Engineer: The target is nuclear transport factor 2: MGSATRPAPESAWIDASCLTWEGQQFQGKAAIVEKLSSLPFQKIQHSITAQDHQPTPDSCIISMVVGQLKADEDPIMGFHQMFLLKNINDAWVCTNDMFRLALHNFG

The starting design is a nanobody: QLQLVESGGGLVQAGGSMRLSCAASGFTAIAEMGWHRQAPGKQRELVAKIDWFGTDYDDSVKGRFTISRDNTKNTVYLQMNSLKVEDTAVYYCAAAGLTDNGPGMYWGQGTQVTVSS

Folding the sequences together gives this model.
């Protein structure tokens, strides 16, 4: 579990990165960092239920993560997330991240 | 467990051939594998790399070395032909990939290749 909702919490954002958070798009490192810093939570805990990973062209890995998170004292919520990690000069960056809460918990 | 295991090094005469292999285990996914080498007193340098979509070679080995992978996609080979004394080095397998500890660059222990005149 990481503090970000990714299996690679040390990944950096770059100017080409794009984040979609609950359907809202943020383009570029500055906008993404600003959005994530503005989230009104002090503690986020993650529990990953399932994850899948595939290599893609240009030394990338695309990942799909499904799990549960708890933000502060809020109820536990499901989430799903997809992201693309790119290896550039022996360092990893996140170029794409799509995150949604699973608001329709059927069970 | 996470491992990169090289094999195939040794002593060879100039003009000869040698095949290195590297088996990777313990990866969740591998984006790229390759070979680097380090000659005495020199910095480690890329020799060849391969991913699912292509290969790339240092200019000094083009036409003489061939990188390939087998059907299992987690074992790579370096076929080294027309070897020269300047190819003498420790050859390291490397992988850019994802493990339980996140994405990273991972290295084998190295195998010595010595080319005699």

How does it sit?

Analyst: The structures and outcomes here are all computed predictions, judged at the interface, rather than measurements. Numbering runs sequentially along each chain, without an antibody scheme.

The nanobody covers several target strands and neighboring loops. In CDR1, Thr28 rests on target His53, Ala29 and Ala31 meet target Ile61, and Glu32 hydrogen-bonds to target Ser59. In CDR2, Trp52 and Phe53 cover target Pro55 through Pro57. In CDR3, Leu98 lies against target His53 and Ile61, while the Gly104 backbone hydrogen-bonds to target Trp92.

Engineer: What happens if we swap the binder's leucine 98 to threonine and glycine 104 to arginine?

Analyst: That variant scores below the start. No reliable pose emerges. Threonine may cover leucine's hydrophobic patch poorly, or arginine may crowd target Trp92, but the effects cannot be separated.

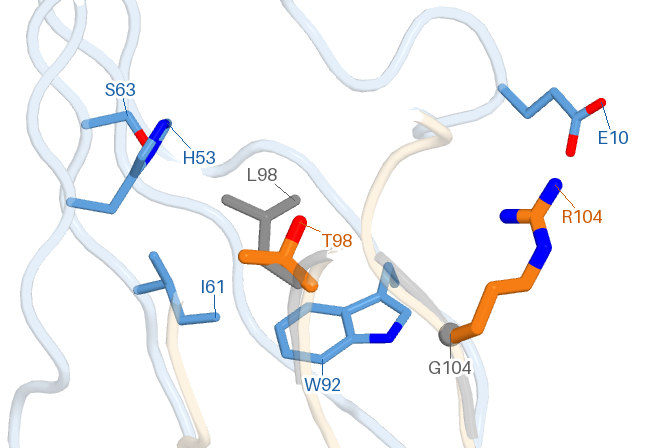
Leucine 98 to threonine and glycine 104 to arginine, overlaid on the earlier pose, with old side chains gray, new ones orange, and target residues including His53, Ile61 and Trp92 blue. Throughout, dashed lines are the polar contacts of just the one model drawn; a bond that most other predictions lack is treated as absent in the text.

Engineer: And glycine 97 to proline, in CDR3?

Analyst: It scores far below the start. Gly97 only grazes target Ile61 and Trp92, yet with proline the binder's placement becomes uncertain. Proline's ring may forbid a backbone shape this loop needs.

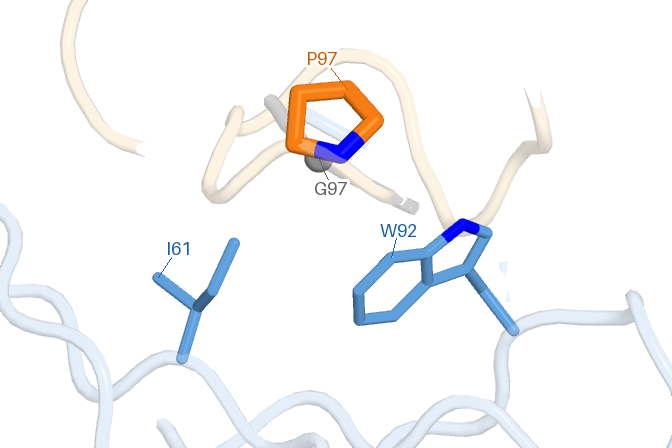
Glycine 97 to proline, overlaid on the earlier pose near target Ile61 and Trp92.

Engineer: What about isoleucine 30 to leucine with glycine 97 to glutamate?

Analyst: The pair also scores far below the start, without a dependable pose. Binder Ile30 only brushes target Pro55. A charge beside hydrophobic target Ile61 and Trp92 could be costly, though neither swap is isolated.

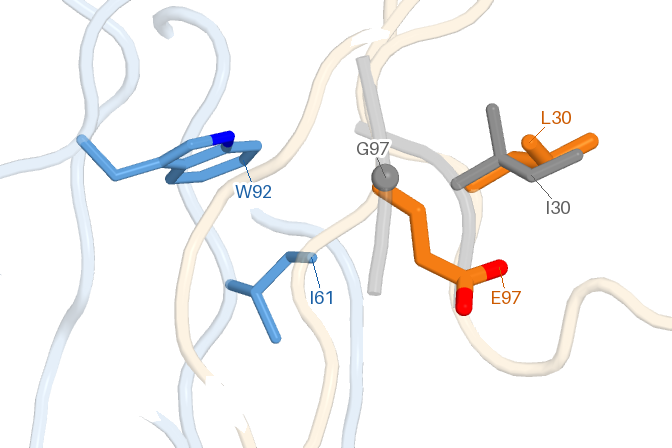
Isoleucine 30 to leucine and glycine 97 to glutamate, overlaid on the earlier pose with target Ile61 and Trp92.

Engineer: How about threonine 28 to lysine and glycine 54 to lysine?

Analyst: This scores above the start and becomes the working design. Binder Lys28 keeps contact with target His53 and adds a hydrogen bond to target Gln51. In CDR2, where glycine had no steady partner, Lys54 forms a salt bridge with target Asp58. Both long side chains reach new polar partners, so either or both may help.

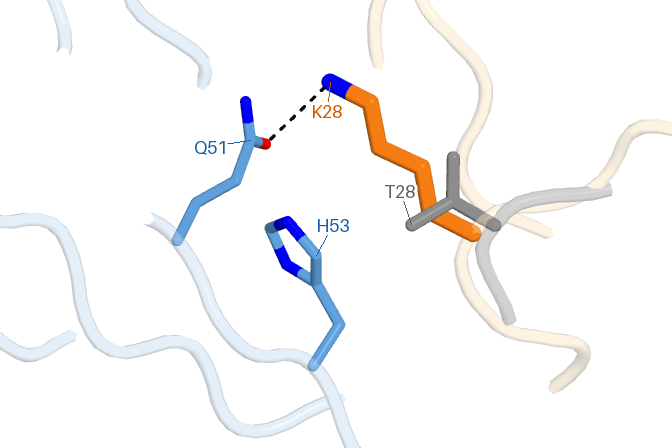
Threonine 28 to lysine, beside target Gln51 and His53.

Engineer: From there, glycine 104 to serine?

Analyst: It scores about level with the working design and is not kept. The hydrogen bond to target Trp92 persists, as it uses the backbone and needs no particular side chain.

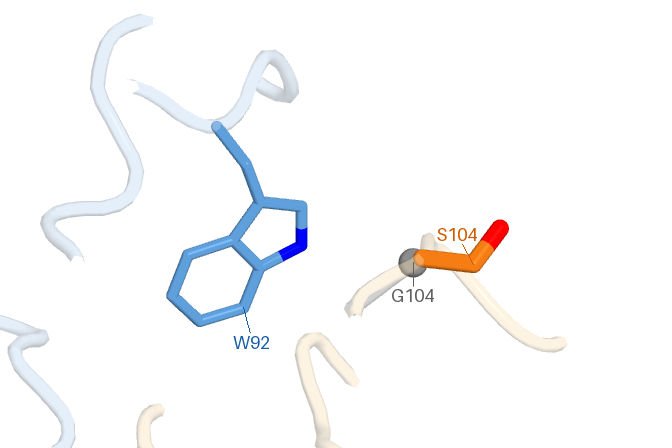
Glycine 104 to serine, beside target Trp92.

Engineer: What does glycine 97 to alanine do?

Analyst: The score is essentially unchanged, so glycine stays. Alanine skims target Ile61 and Trp92 just as glycine does. A methyl group apparently fits without adding useful contact.

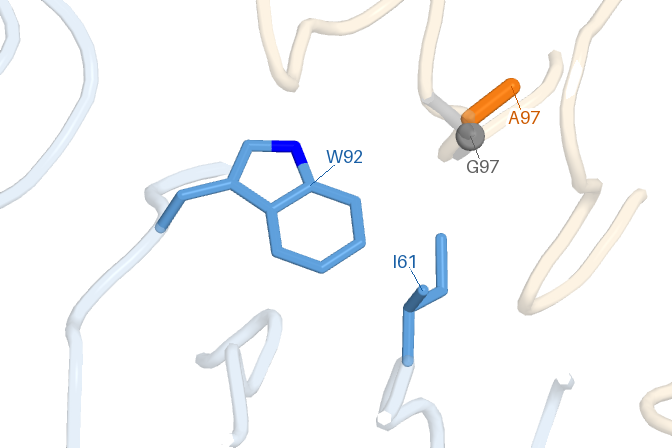
Glycine 97 to alanine, near target Ile61 and Trp92.

Engineer: And tryptophan 52 to leucine, in CDR2?

Analyst: Leucine scores above the working design and is carried forward. Tryptophan leans on target Pro55, whereas leucine settles against target Thr56 and Pro57. Binder Asp51 also gains a hydrogen bond to the backbone of target Ser59. The smaller, branched side chain may let the loop seat more closely.

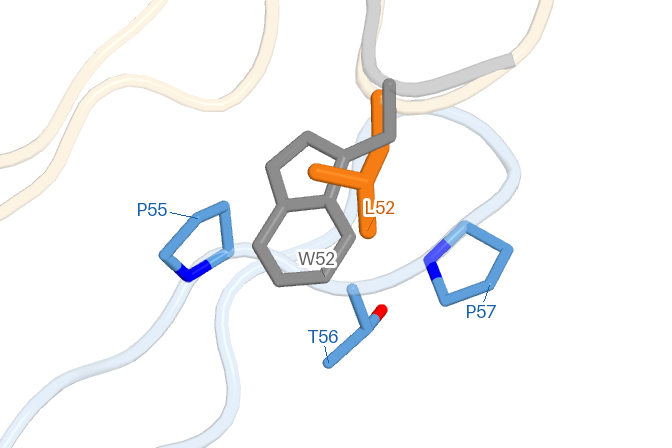
Tryptophan 52 to leucine, with target Pro55, Thr56 and Pro57.

Engineer: Next door, phenylalanine 53 to glutamate?

Analyst: The two score about even, and phenylalanine stays. Glutamate still touches target Pro57, but sits near the like charge of target Asp58, and binder Asp51 loses its new hydrogen bond. The contacts don't explain why this costs so little.

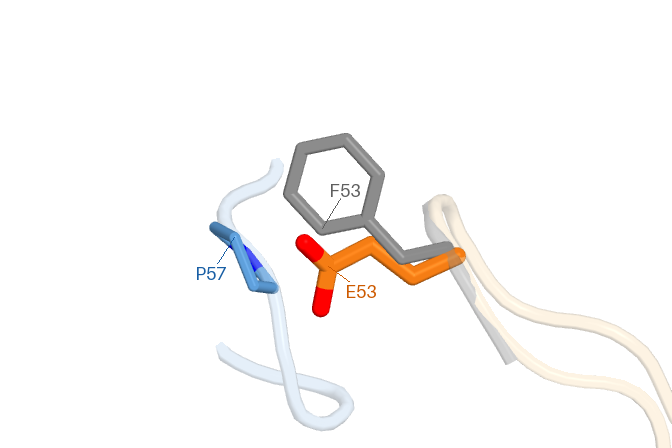
Phenylalanine 53 to glutamate, beside target Pro57.

Engineer: What about alanine 31 to tyrosine with leucine 98 to tyrosine?

Analyst: Together they score far below the working design, and the binder cannot be placed reliably. Its Ala31 nestles against target Ser59, Cys60 and Ile61, where a ring may not fit, although the swap at 98 could contribute.

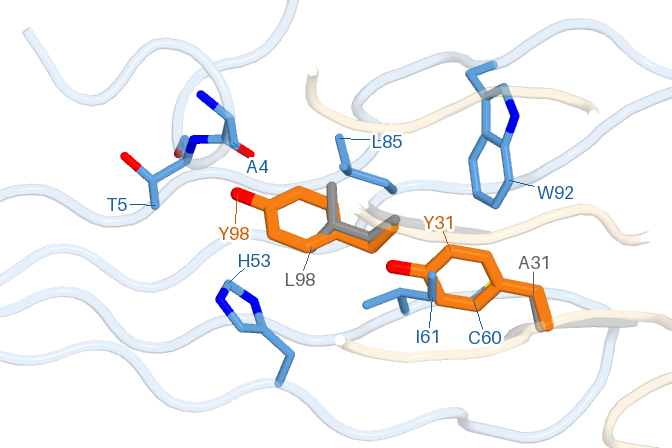
Alanine 31 to tyrosine and leucine 98 to tyrosine, overlaid on the earlier pose near target His53, Cys60, Ile61 and Trp92.

Engineer: And leucine 98 to phenylalanine?

Analyst: It scores on a par with the working design, which keeps leucine. The ring retains target His53 and Ile61 and also reaches target Leu85. This patch seems to accept a larger hydrophobic group without rewarding it.

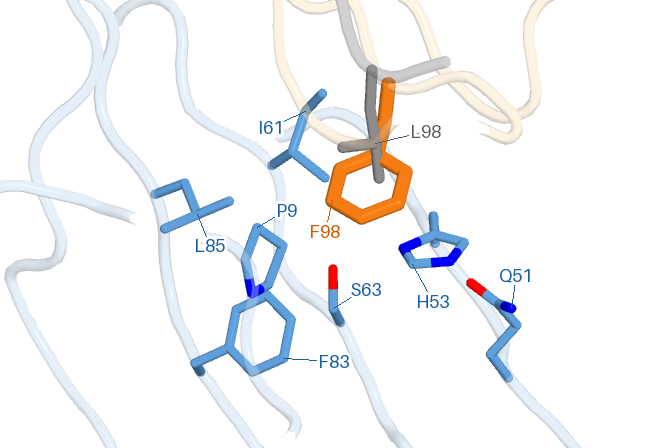
Leucine 98 to phenylalanine, with target His53, Ile61 and Leu85.

Engineer: In CDR1, alanine 29 to valine?

Analyst: Valine scores below the working design. It adds target Pro55 to alanine's contacts with target His53, Gln54 and Ile61. However, binder Lys28, Leu52 and Leu98 lose their respective contacts with target His53, Pro57 and Ile61. The added bulk may nudge all three loops out of place.

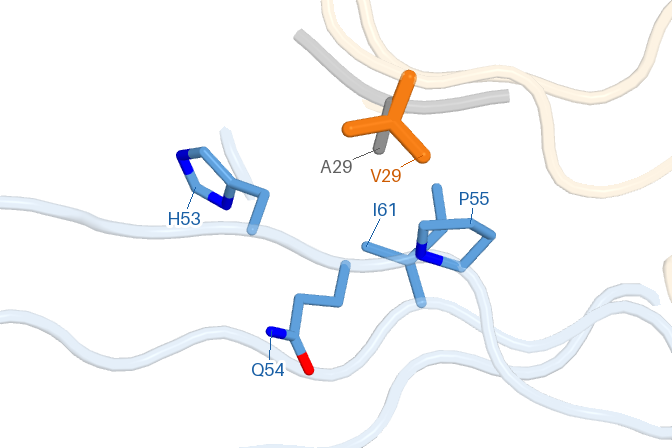
Alanine 29 to valine, among target His53, Gln54, Pro55 and Ile61.

Engineer: How do lysine 28 to threonine and alanine 31 to leucine fare?

Analyst: They score far below the working design, with no trustworthy pose. Threonine may be too short to reach target Gln51, and leucine may crowd alanine's niche. This pair alone cannot apportion the loss.

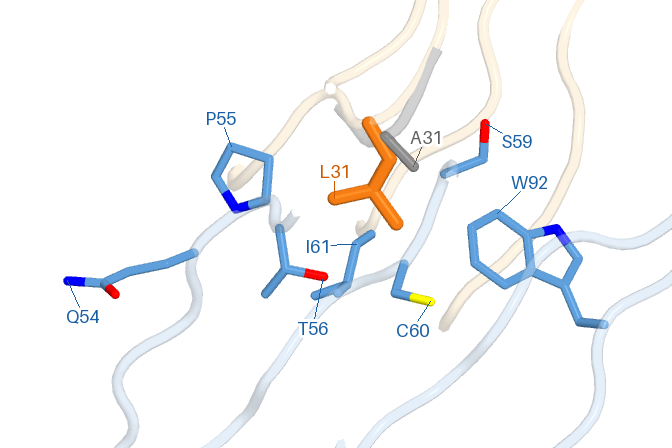
Alanine 31 to leucine, overlaid on the earlier pose near target Ser59, Cys60 and Ile61.

Engineer: And alanine 31 to leucine by itself?

Analyst: That too scores far below the working design, again without a settled pose. This swap is enough even with binder Lys28 present, suggesting little room against target Ser59, Cys60 and Ile61.

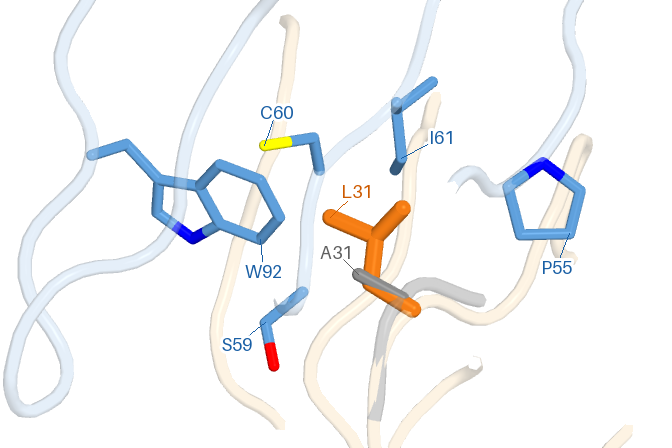
Alanine 31 to leucine, overlaid on the earlier pose with target Ser59, Cys60, Ile61 and Trp92.

Engineer: What does leucine 52 to phenylalanine give?

Analyst: A score far below the working design's. Like tryptophan, phenylalanine rests on target Pro55 instead of Thr56 and Pro57. Shape appears to matter here, with flat rings fitting less well than leucine.

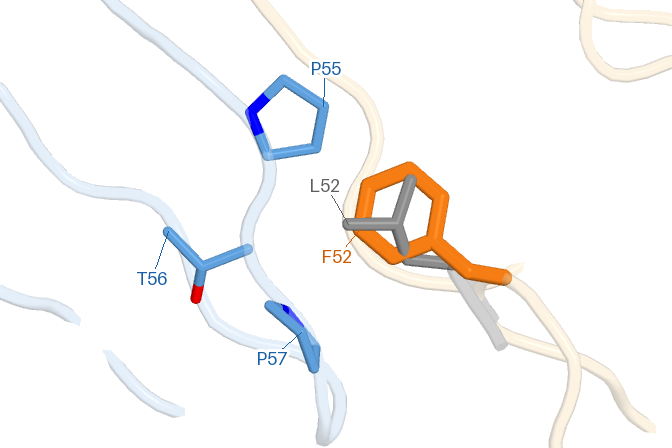
Leucine 52 to phenylalanine, with target Pro55, Thr56 and Pro57.

Engineer: And leucine 52 to lysine?

Analyst: Lysine also scores far below the working design. It gives up target Thr56 and Pro57 and finds no lasting contact, perhaps because its charged, flexible chain prefers water to this proline-rich surface.

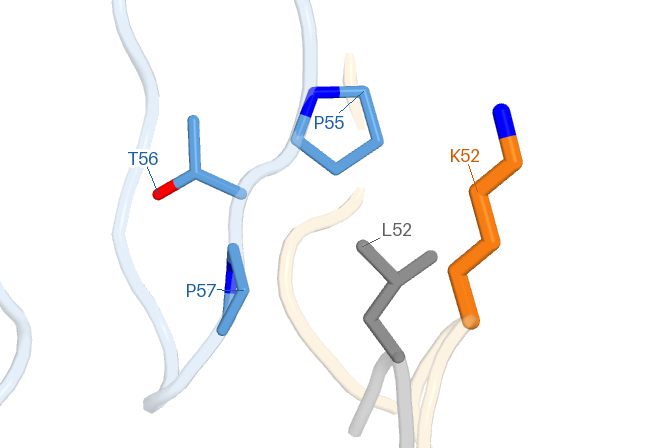
Leucine 52 to lysine, with target Pro55, Thr56 and Pro57.

Engineer: What about glutamate 32 to asparagine, in CDR1?

Analyst: This variant scores above the working design and replaces it. Asparagine keeps the hydrogen bond to target Ser59 and adds one to target Asn87. Its neutral amide can both donate and accept hydrogen bonds, and shedding a negative charge may also suit a site flanked by target Asp58 and Asp90.

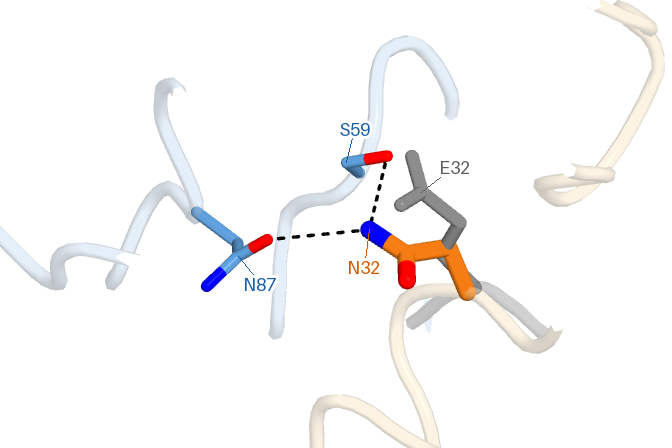
Glutamate 32 to asparagine, with target Ser59 and Asn87.

Engineer: And alanine 31 to histidine?

Analyst: Histidine scores far below the working design, leaving the pose unresolved. Alanine fits against target Ser59, Ile61 and Trp92. Since polar histidine suffers just as hydrophobic leucine does, size is the likely problem.

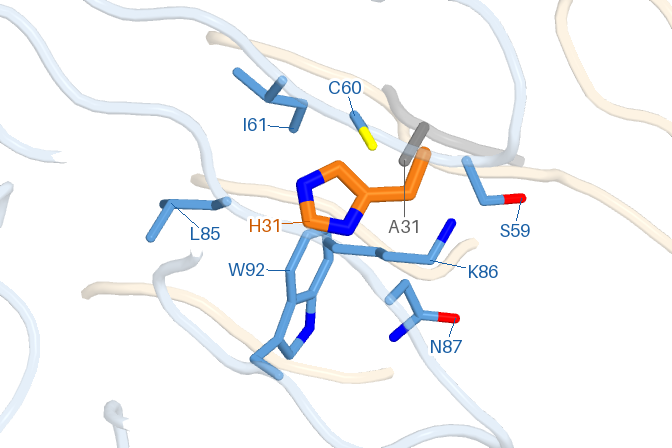
Alanine 31 to histidine, overlaid on the earlier pose near target Ser59, Ile61 and Trp92.

Engineer: Which design ranks highest overall?

Analyst: The one carrying threonine 28 to lysine, glutamate 32 to asparagine, tryptophan 52 to leucine and glycine 54 to lysine: QLQLVESGGGLVQAGGSMRLSCAASGFKAIANMGWHRQAPGKQRELVAKIDLFKTDYDDSVKGRFTISRDNTKNTVYLQMNSLKVEDTAVYYCAAAGLTDNGPGMYWGQGTQVTVSS

It scores far above the start, with a confidently predicted interface.

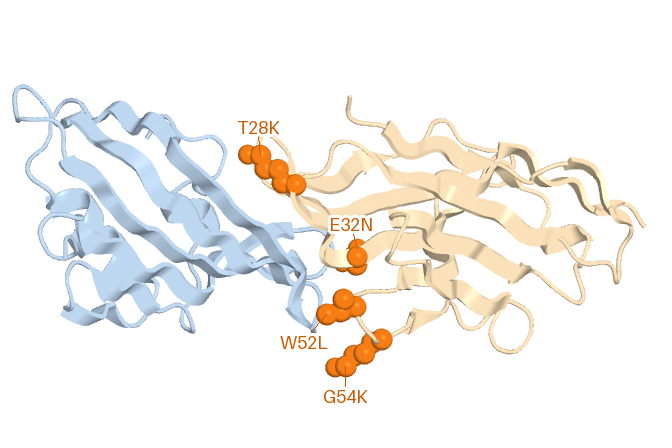
The final complex, with the target pale blue, the binder pale orange and side chains that differ from the start as orange spheres.

Engineer: So what does this target want from a binder?

Analyst: The predictions favor a close fit over target Ile61, with alanine at binder positions 29 and 31 and leucine or phenylalanine at 98. Binder Leu52 suits the target's Pro55 to Pro57 stretch, while binder Pro103 and the backbone at 104 hold target Trp92. Around these, they favor polar partners: binder Asn32 for target Ser59 and Asn87, and binder Lys28 and Lys54, introduced together, for target Gln51 and Asp58.

They disfavor added bulk at binder position 29 and especially 31, aromatic rings or lysine at 52, and proline at 97, where glycine or alanine fits.